The target is the bacterial regulatory protein ArsR from Thiomonas.

Target sequence: MTPAPQIFANTLATTDQAQEGDALEAVFQEAAELFAALACPTRLQIVCQLRHGDQTVHGLVDCIDSSQPNISGHLRLLRQAGIVRRERSGRQVTYRLSSTLADALCAAVCIVN

Starting binder sequence: PSPKERAFNRAAQAAKQLFLEAKARYRAEYARLRGSREGQRRLIEQLKRELAEILQEAFRKQEEALQ

Backbone model:
């Protein structure tokens, strides 16, 4: 079972769930997980595209020089890390960035690509 | 590895080092704000901004080095 992105982000965003020091440590834990997930150029490109708007897998394949199975695998890893979430809208599945910290850090990182 | 991959890896390493340095600074400040929930909350918001700035600067420097 993959952790939900909102639970990860909400844990880091609230002091009610943390004692002294725990809220600070949670931010660095989220940042470390985010950093590890983005240490792949292809995953960074995916996140940069998602900052411009929600995308389907096909939309990402159109923008990134990589195969659909490879893009799908990276999206799975990004979901597991809590960086993106998968949304269903009718028959389409779209992906979006899913945390305030992830959005802020990805904004900084997307300048390179 | 390609030049872009090397630049990415250098930026990531630099950002990681700066994250560790920030952690030490913010831990000390967080402890000083014991008893002030609002102060600690604002510090956490400030930390998130600083981490984003660290990443931006690290990757900007590597982009410049590729030019």
């Amino acid at each position: 079972m993959t952790p939900a992105p909102q639970i990860f982000a909400n844990t880091l965003a609230t002091t009610d769930q943390a004692q002294e020091g725990d809220a600070l440590e949670a931010v660095f834990q989220e940042a470390a997980e985010l950093f590890a997930a983005l240490a792949c150029p292809t995953r960074l490109q995916i996140v940069c595209q998602l900052r411009h708007g929600d995308q389907t897998v096909h939309g990402l394949v159109d923008c990134i020089d990589s195969s659909q199975p490879n893009i799908s695998g990276h999206l799975r890893l990004l979901r597991q890390a809590g960086i993106v979430r998968r949304e269903r809208s009718g028959r389409q599945v779209t992906y979006r960035l899913s945390s305030t910290l992830a959005d802020a850090l990805c904004a900084a990182v997307c300048i390179v690509n | 590895p390609s030049p872009k991959e090397r630049a990415f890896n250098r930026a990531a390493q630099a950002a990681k080092q700066l994250f560790l340095e920030a952690k030490a600074r913010y831990r000390a400040e967080y402890a000083r704000l014991r008893g002030s929930r609002e102060g600690q909350r604002r510090l956490i918001e400030q930390l998130k901004r600083e981490l984003a700035e660290i990443l931006q600067e690290a990757f900007r420097k590597q982009e410049e080095a590729l030019q």

All structures and binding effects described here are inferred by computation, not measured.

What does R34K+L47F+K48A do to the starting binder? It is predicted to be severely damaging, so the start remains the incumbent, the best design so far. In the binder's second helix, L47 rests against target V27 and F28, and K48 against target V27, while loop residue R34 has no lasting contact. The variant cannot be placed reliably. Enlarging one side chain and trimming its neighbor may spoil the fit around target V27.

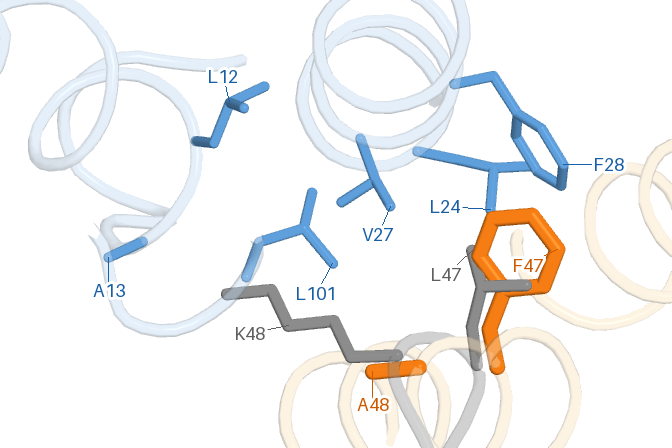
L47F+K48A near target V27 and F28, with old side chains gray, new ones orange and target residues blue. Each close-up shows one of several predicted models, with close polar atoms joined by dashes; some don't hold up in repeat predictions, and the text doesn't count them.

How does the binder fare with F19W+K23L+R37F? These swaps are predicted to be very damaging and are dropped. In the first helix, binder F19 meets target A31, and K23 lies against target F28 while forming a salt bridge to E25. Binder R37 has no steady partner. No trustworthy complex emerges, but leucine cannot keep the charge pair, and tryptophan may be too bulky for its site.

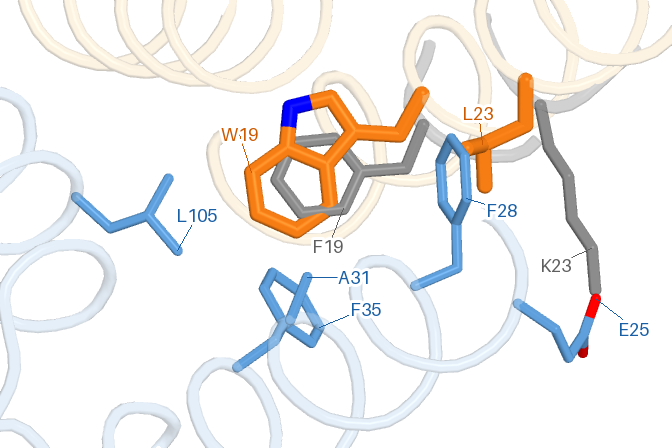
F19W+K23L beside target E25, F28 and A31.

What follows from F8Y+A31I+R34E? The set is predicted to be tolerated, with no real gain, and the incumbent stays. Binder F8, in the first helix, only grazes target L38 and L44. Tyrosine, with its added hydroxyl, hydrogen bonds to the target's L38 backbone and touches V109. Binder F19 and L55 also pick up target F35, while positions 31 and 34 remain unengaged. The contacts alone do not explain the lack of benefit.

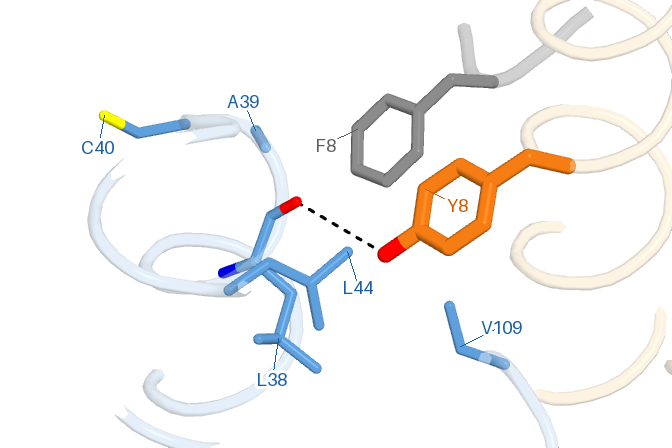
F8Y with target L38, L44 and V109.

Does K23R+S36D+L55M change anything? The trial is predicted to be neutral and is not carried forward. Arginine at binder position 23 preserves the positive charge, the salt bridge to target E25 and the packing against F28. Methionine at 55, in the second helix, keeps target L105 and adds F35, and loop position 36 stays off the interface. Similar chemistry appears to do a similar job.

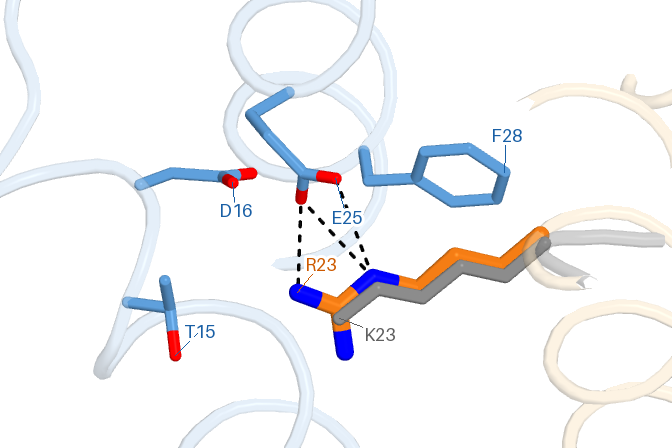
K23R next to target E25 and F28.

What is the effect of A12S+R34E+L47M+L55V? A strongly damaging one is predicted, leaving the incumbent in place. Binder A12 ordinarily touches target F35, L47 covers target V27 and F28, and L55 meets target L105. The variant has no dependable binding mode. A polar serine or a shorter valine could weaken this nonpolar packing, though no single swap can be blamed.

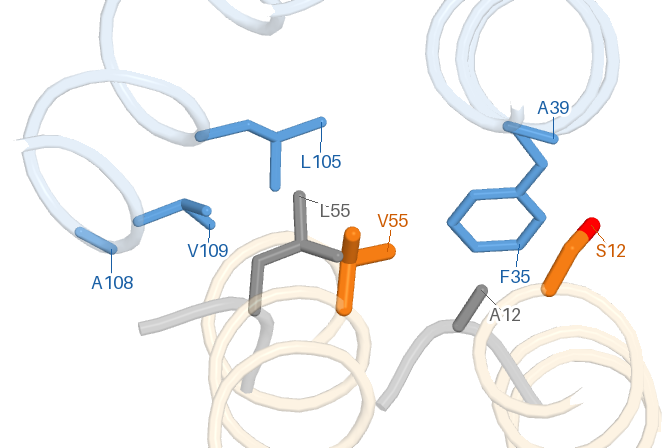
A12S+L55V near target F35 and L105.

How does F8I+A12P+A22I+L55I compare? It is predicted to be damaging and is set aside. Binder F8 and A22 have only glancing contacts to lose, whereas A12 and L55 sit against target F35 and L105, respectively. The new contacts are uncertain. Proline lacks the backbone hydrogen that a helix uses for bonding, so distortion of the first helix is one plausible cause.

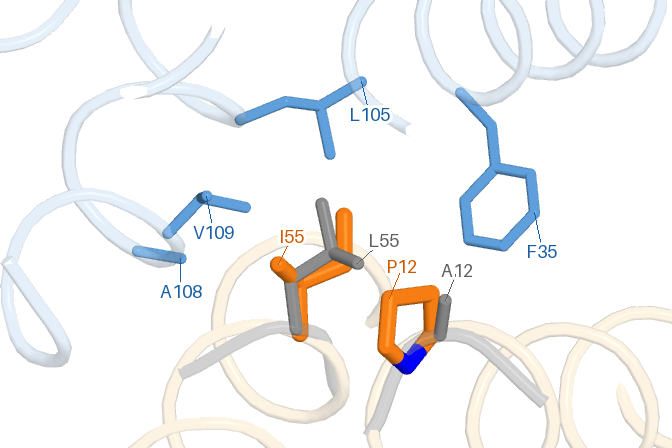
A12P+L55I with target F35, L105 and V109.

What happens with A12Y+K48V+A52Y? The combination is predicted to be advantageous and becomes the incumbent. Binder position 12 trades target F35 for L38 and A39, and position 48 trades target V27 for P5, F8 and L12. In the second helix, A52 scarcely reaches target A104, but Y52 lies against it and extends to target T2 and P5.

The whole binder shifts. Its F8 gains target C40 and P41, and its A15 gains target F35, while its K23, R27 and L51 lose their respective contacts with target E25, L24 and F28. The large rings may help by covering surface that alanine cannot reach, although the credit belongs to the set.

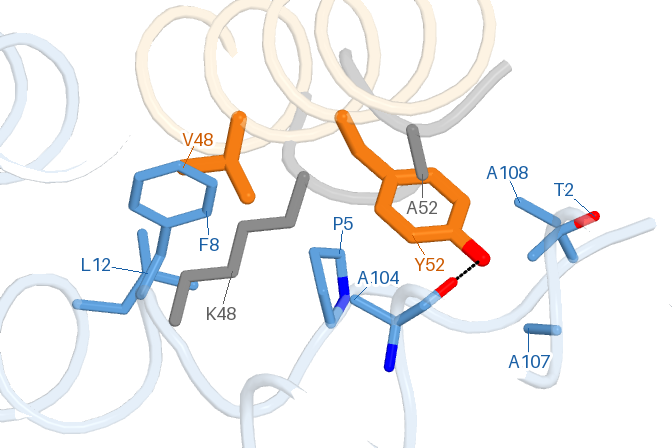
K48V+A52Y among target T2, P5, F8, L12 and A104.

Where does F19M+R27P+F59Q leave this incumbent? The swaps are predicted to be highly damaging, so it stands. Binder F19 now spans target F28, A31, A32 and F35, R27 pairs with target E25 and leans on F28, and F59 sits among target L44, C48 and L105. The variant finds no convincing placement, perhaps because it removes aromatic packing and a salt bridge while putting proline in a helix.

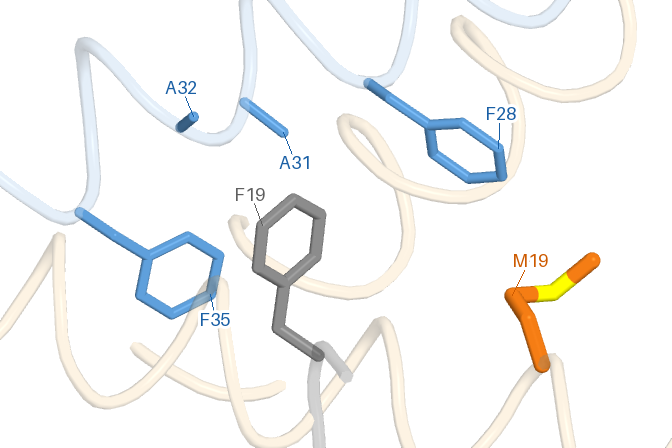
F19M against target F28, A31, A32 and F35.

What about Y12A+Y30F+V48K? This trial is predicted to be severely damaging and is discarded. It removes the binder ring that meets target L38 and A39, takes the hydroxyl off the ring beside target E20, G21 and L24, and replaces the valine facing target P5, F8 and L12. Without a reliable model of the complex, the old contacts cannot say why the loss is so large.

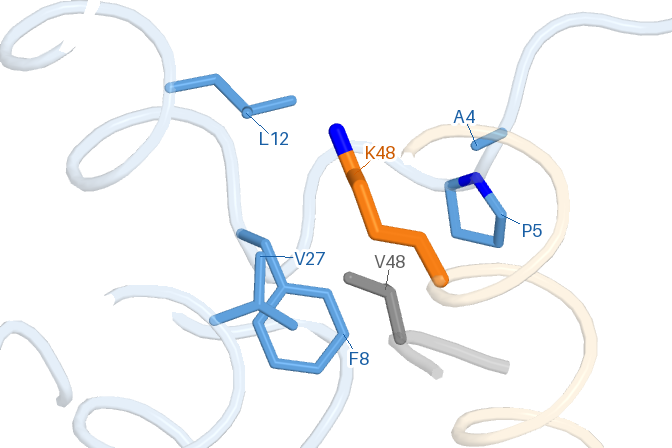
V48K near target P5, F8, L12 and V27.

How does Y12F+L51Y+L55P turn out? It is predicted to be heavily damaging, and nothing is kept. In the incumbent, Y12 touches target L38 and A39, L51 touches the target's F8, and L55 lies on target L34 and F35. The variant's position is unresolved. Proline may disrupt the second helix, and a larger, more polar side chain at 51 may fit poorly.

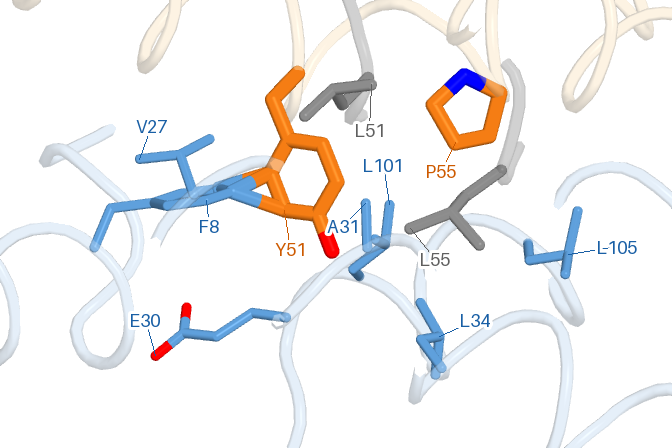
L51Y+L55P beside target F8, A31 and L34.

What comes of F8D+R41L+E63I? The result is predicted to be very damaging, and the incumbent holds. Binder F8 nestles against target A39, C40, P41 and L44, while R41 and E63 in the second helix form salt bridges to target D16 and R51, respectively. No clear docking survives. Aspartate would bring charge to a nonpolar patch, and neither leucine nor isoleucine can sustain a salt bridge, so several causes are possible.

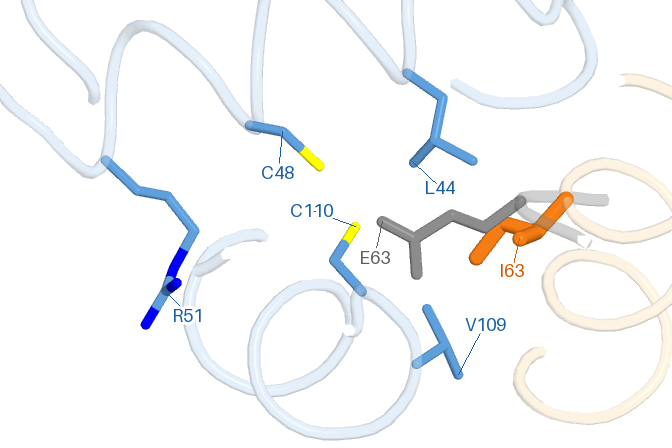
E63I with target L44, C48 and R51.

How does the design respond to Y12W+R49I+Q56V? The swaps are predicted to be damaging and are not retained. Binder W12 adds target F35 to L38 and A39, and V56 adds target L105 to A108. However, R49's hydrogen bond to the target's T2 backbone gives way to a faint touch of I49 on target A4. Binder V48 and Y52 slip from target P5 toward A4, and binder F8 loses target L44. These losses may outweigh the added nonpolar packing.

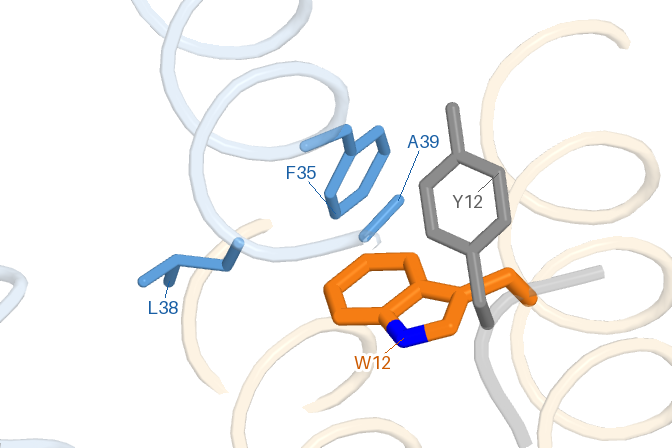
Y12W beside target F35, L38 and A39.

What does A15G+Y30F+V48K bring? It is predicted to be strongly advantageous, and all three swaps enter the incumbent. Glycine at binder position 15 nearly lets go of target F35, which binder Y12 now reaches. F30 keeps tyrosine's contacts with target E20, G21 and L24, and K48 returns to target V27. Binder R37 gains packing against target E20 and R41 a salt bridge to it, although Q40 and R49 lose hydrogen bonds to the target.

Better charge pairing around target E20 may contribute. Since Y30F+V48K is predicted to be damaging alongside Y12A, the difference appears to depend on the side chains at binder positions 12 and 15.

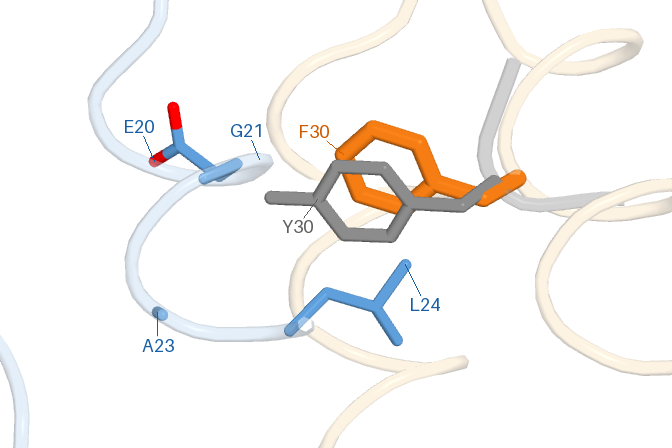
Y30F among target E20, G21, A23 and L24.

What is the verdict on R37K+L51F+F59Y+R60A? The set is predicted to be severely damaging and is left behind. Binder F59 occupies a hydrophobic pocket lined by target L44, V47, C48, L105, C106 and V109. Binder R60 rests on target V109, R37 pairs with target E20, and L51 just brushes target V27 and A31. The variant yields no credible arrangement. Burying a hydroxyl in that pocket could be costly, as could crowding at 51 or truncation at 60.

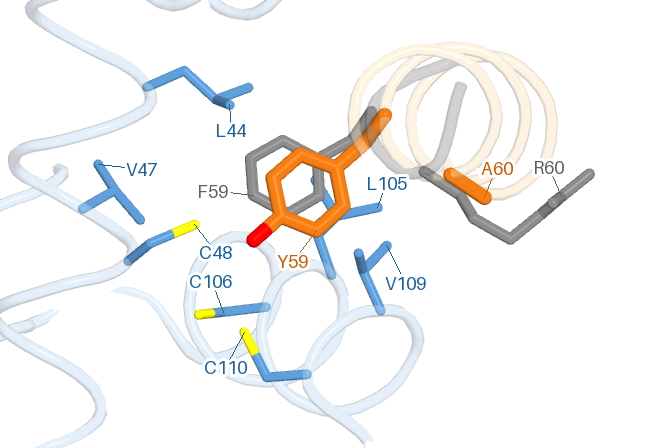
F59Y+R60A near target L44, C48, L105 and V109.

Which way does Y12A+K16F+F59V+E63L move the design? It is predicted to be advantageous and takes over as the incumbent. Binder A12 gives up target F35 and barely reaches A39, but F16 settles against target F35, which lysine only skims. Likewise, V59 withdraws from the pocket to target A108, while L63 covers target L44, C48 and V109, where glutamate meets only C48. Binder Y52 gains target I7, and R60 gains target I111. In each helix, a nonpolar residue one turn along seems to compensate for a lost ring.

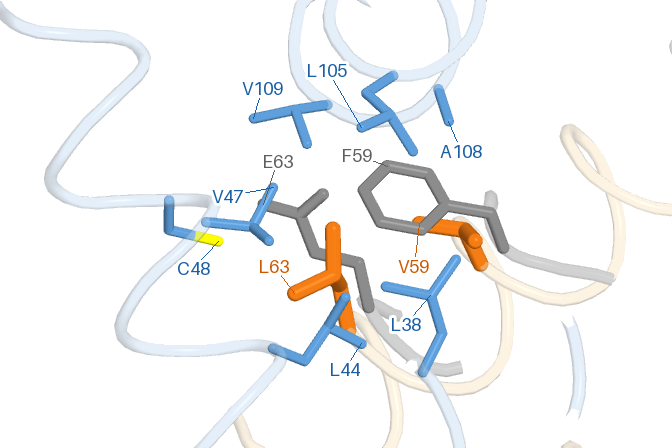
F59V+E63L among target L44, C48, A108 and V109.

Does R37K+K48Q+R49M make a difference? It is predicted to be tolerated, ranking about level, so the incumbent is unchanged. Binder K37 still lies against target E20 but loses the salt bridge. Q48 keeps target F8 and V27 without P5, and M49 abandons arginine's contacts with target M1, A4 and P5. Those interactions appear dispensable in this setting.

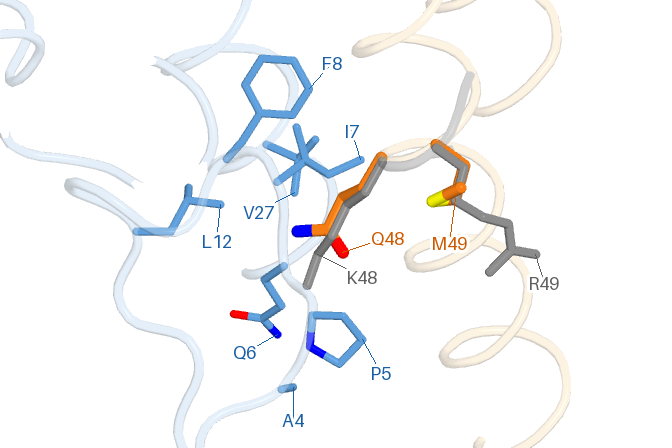
K48Q+R49M beside target A4, P5, F8 and V27.

The best design overall differs from the start by A15G+K16F+Y30F+A52Y+F59V+E63L, a combination predicted to be strongly advantageous, with a confidently modelled interface.

Final binder sequence: PSPKERAFNRAAQAGFQLFLEAKARYRAEFARLRGSREGQRRLIEQLKRELYEILQEAVRKQLEALQ

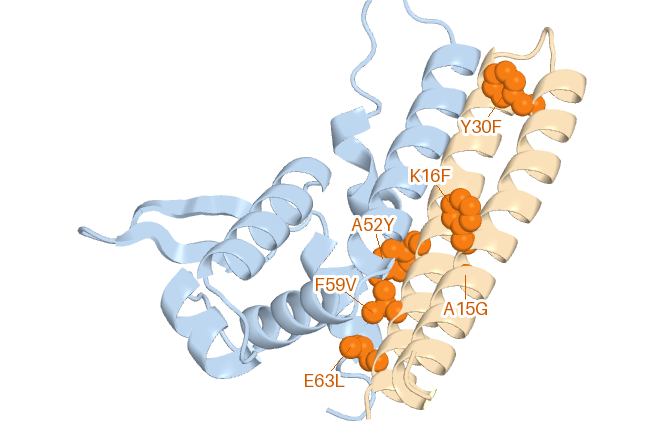
The whole final complex, with the target pale blue, the binder pale orange and side chains that differ from the start as orange spheres.

For this target, the predictions favor broad nonpolar coverage from both binder helices. On the first, they favor aromatic rings: F8 against target A39, C40, P41 and L44, F16 and F19 around target F35 and F28, and F30 by target G21 and L24. On the second, they favor L47 against target V27 and F28, a large ring at 52 between target I7 and A104, and L55 beside target L34 and F35. The patch around target L44, C48 and V109 suits a hydrophobic side chain from binder position 59 or 63. Binder arginines at 27 and 41 complement target E25 and E20, while positions 37, 48 and 49 appear more flexible.

The predictions disfavor sets that put proline in a helix, place charge at binder position 8 or polar groups at 59, or enlarge L51 to an aromatic ring. Removing a ring fares best when a neighbor takes over its surface. Because every trial combines swaps, each of these preferences is an inference that depends on the surrounding sequence.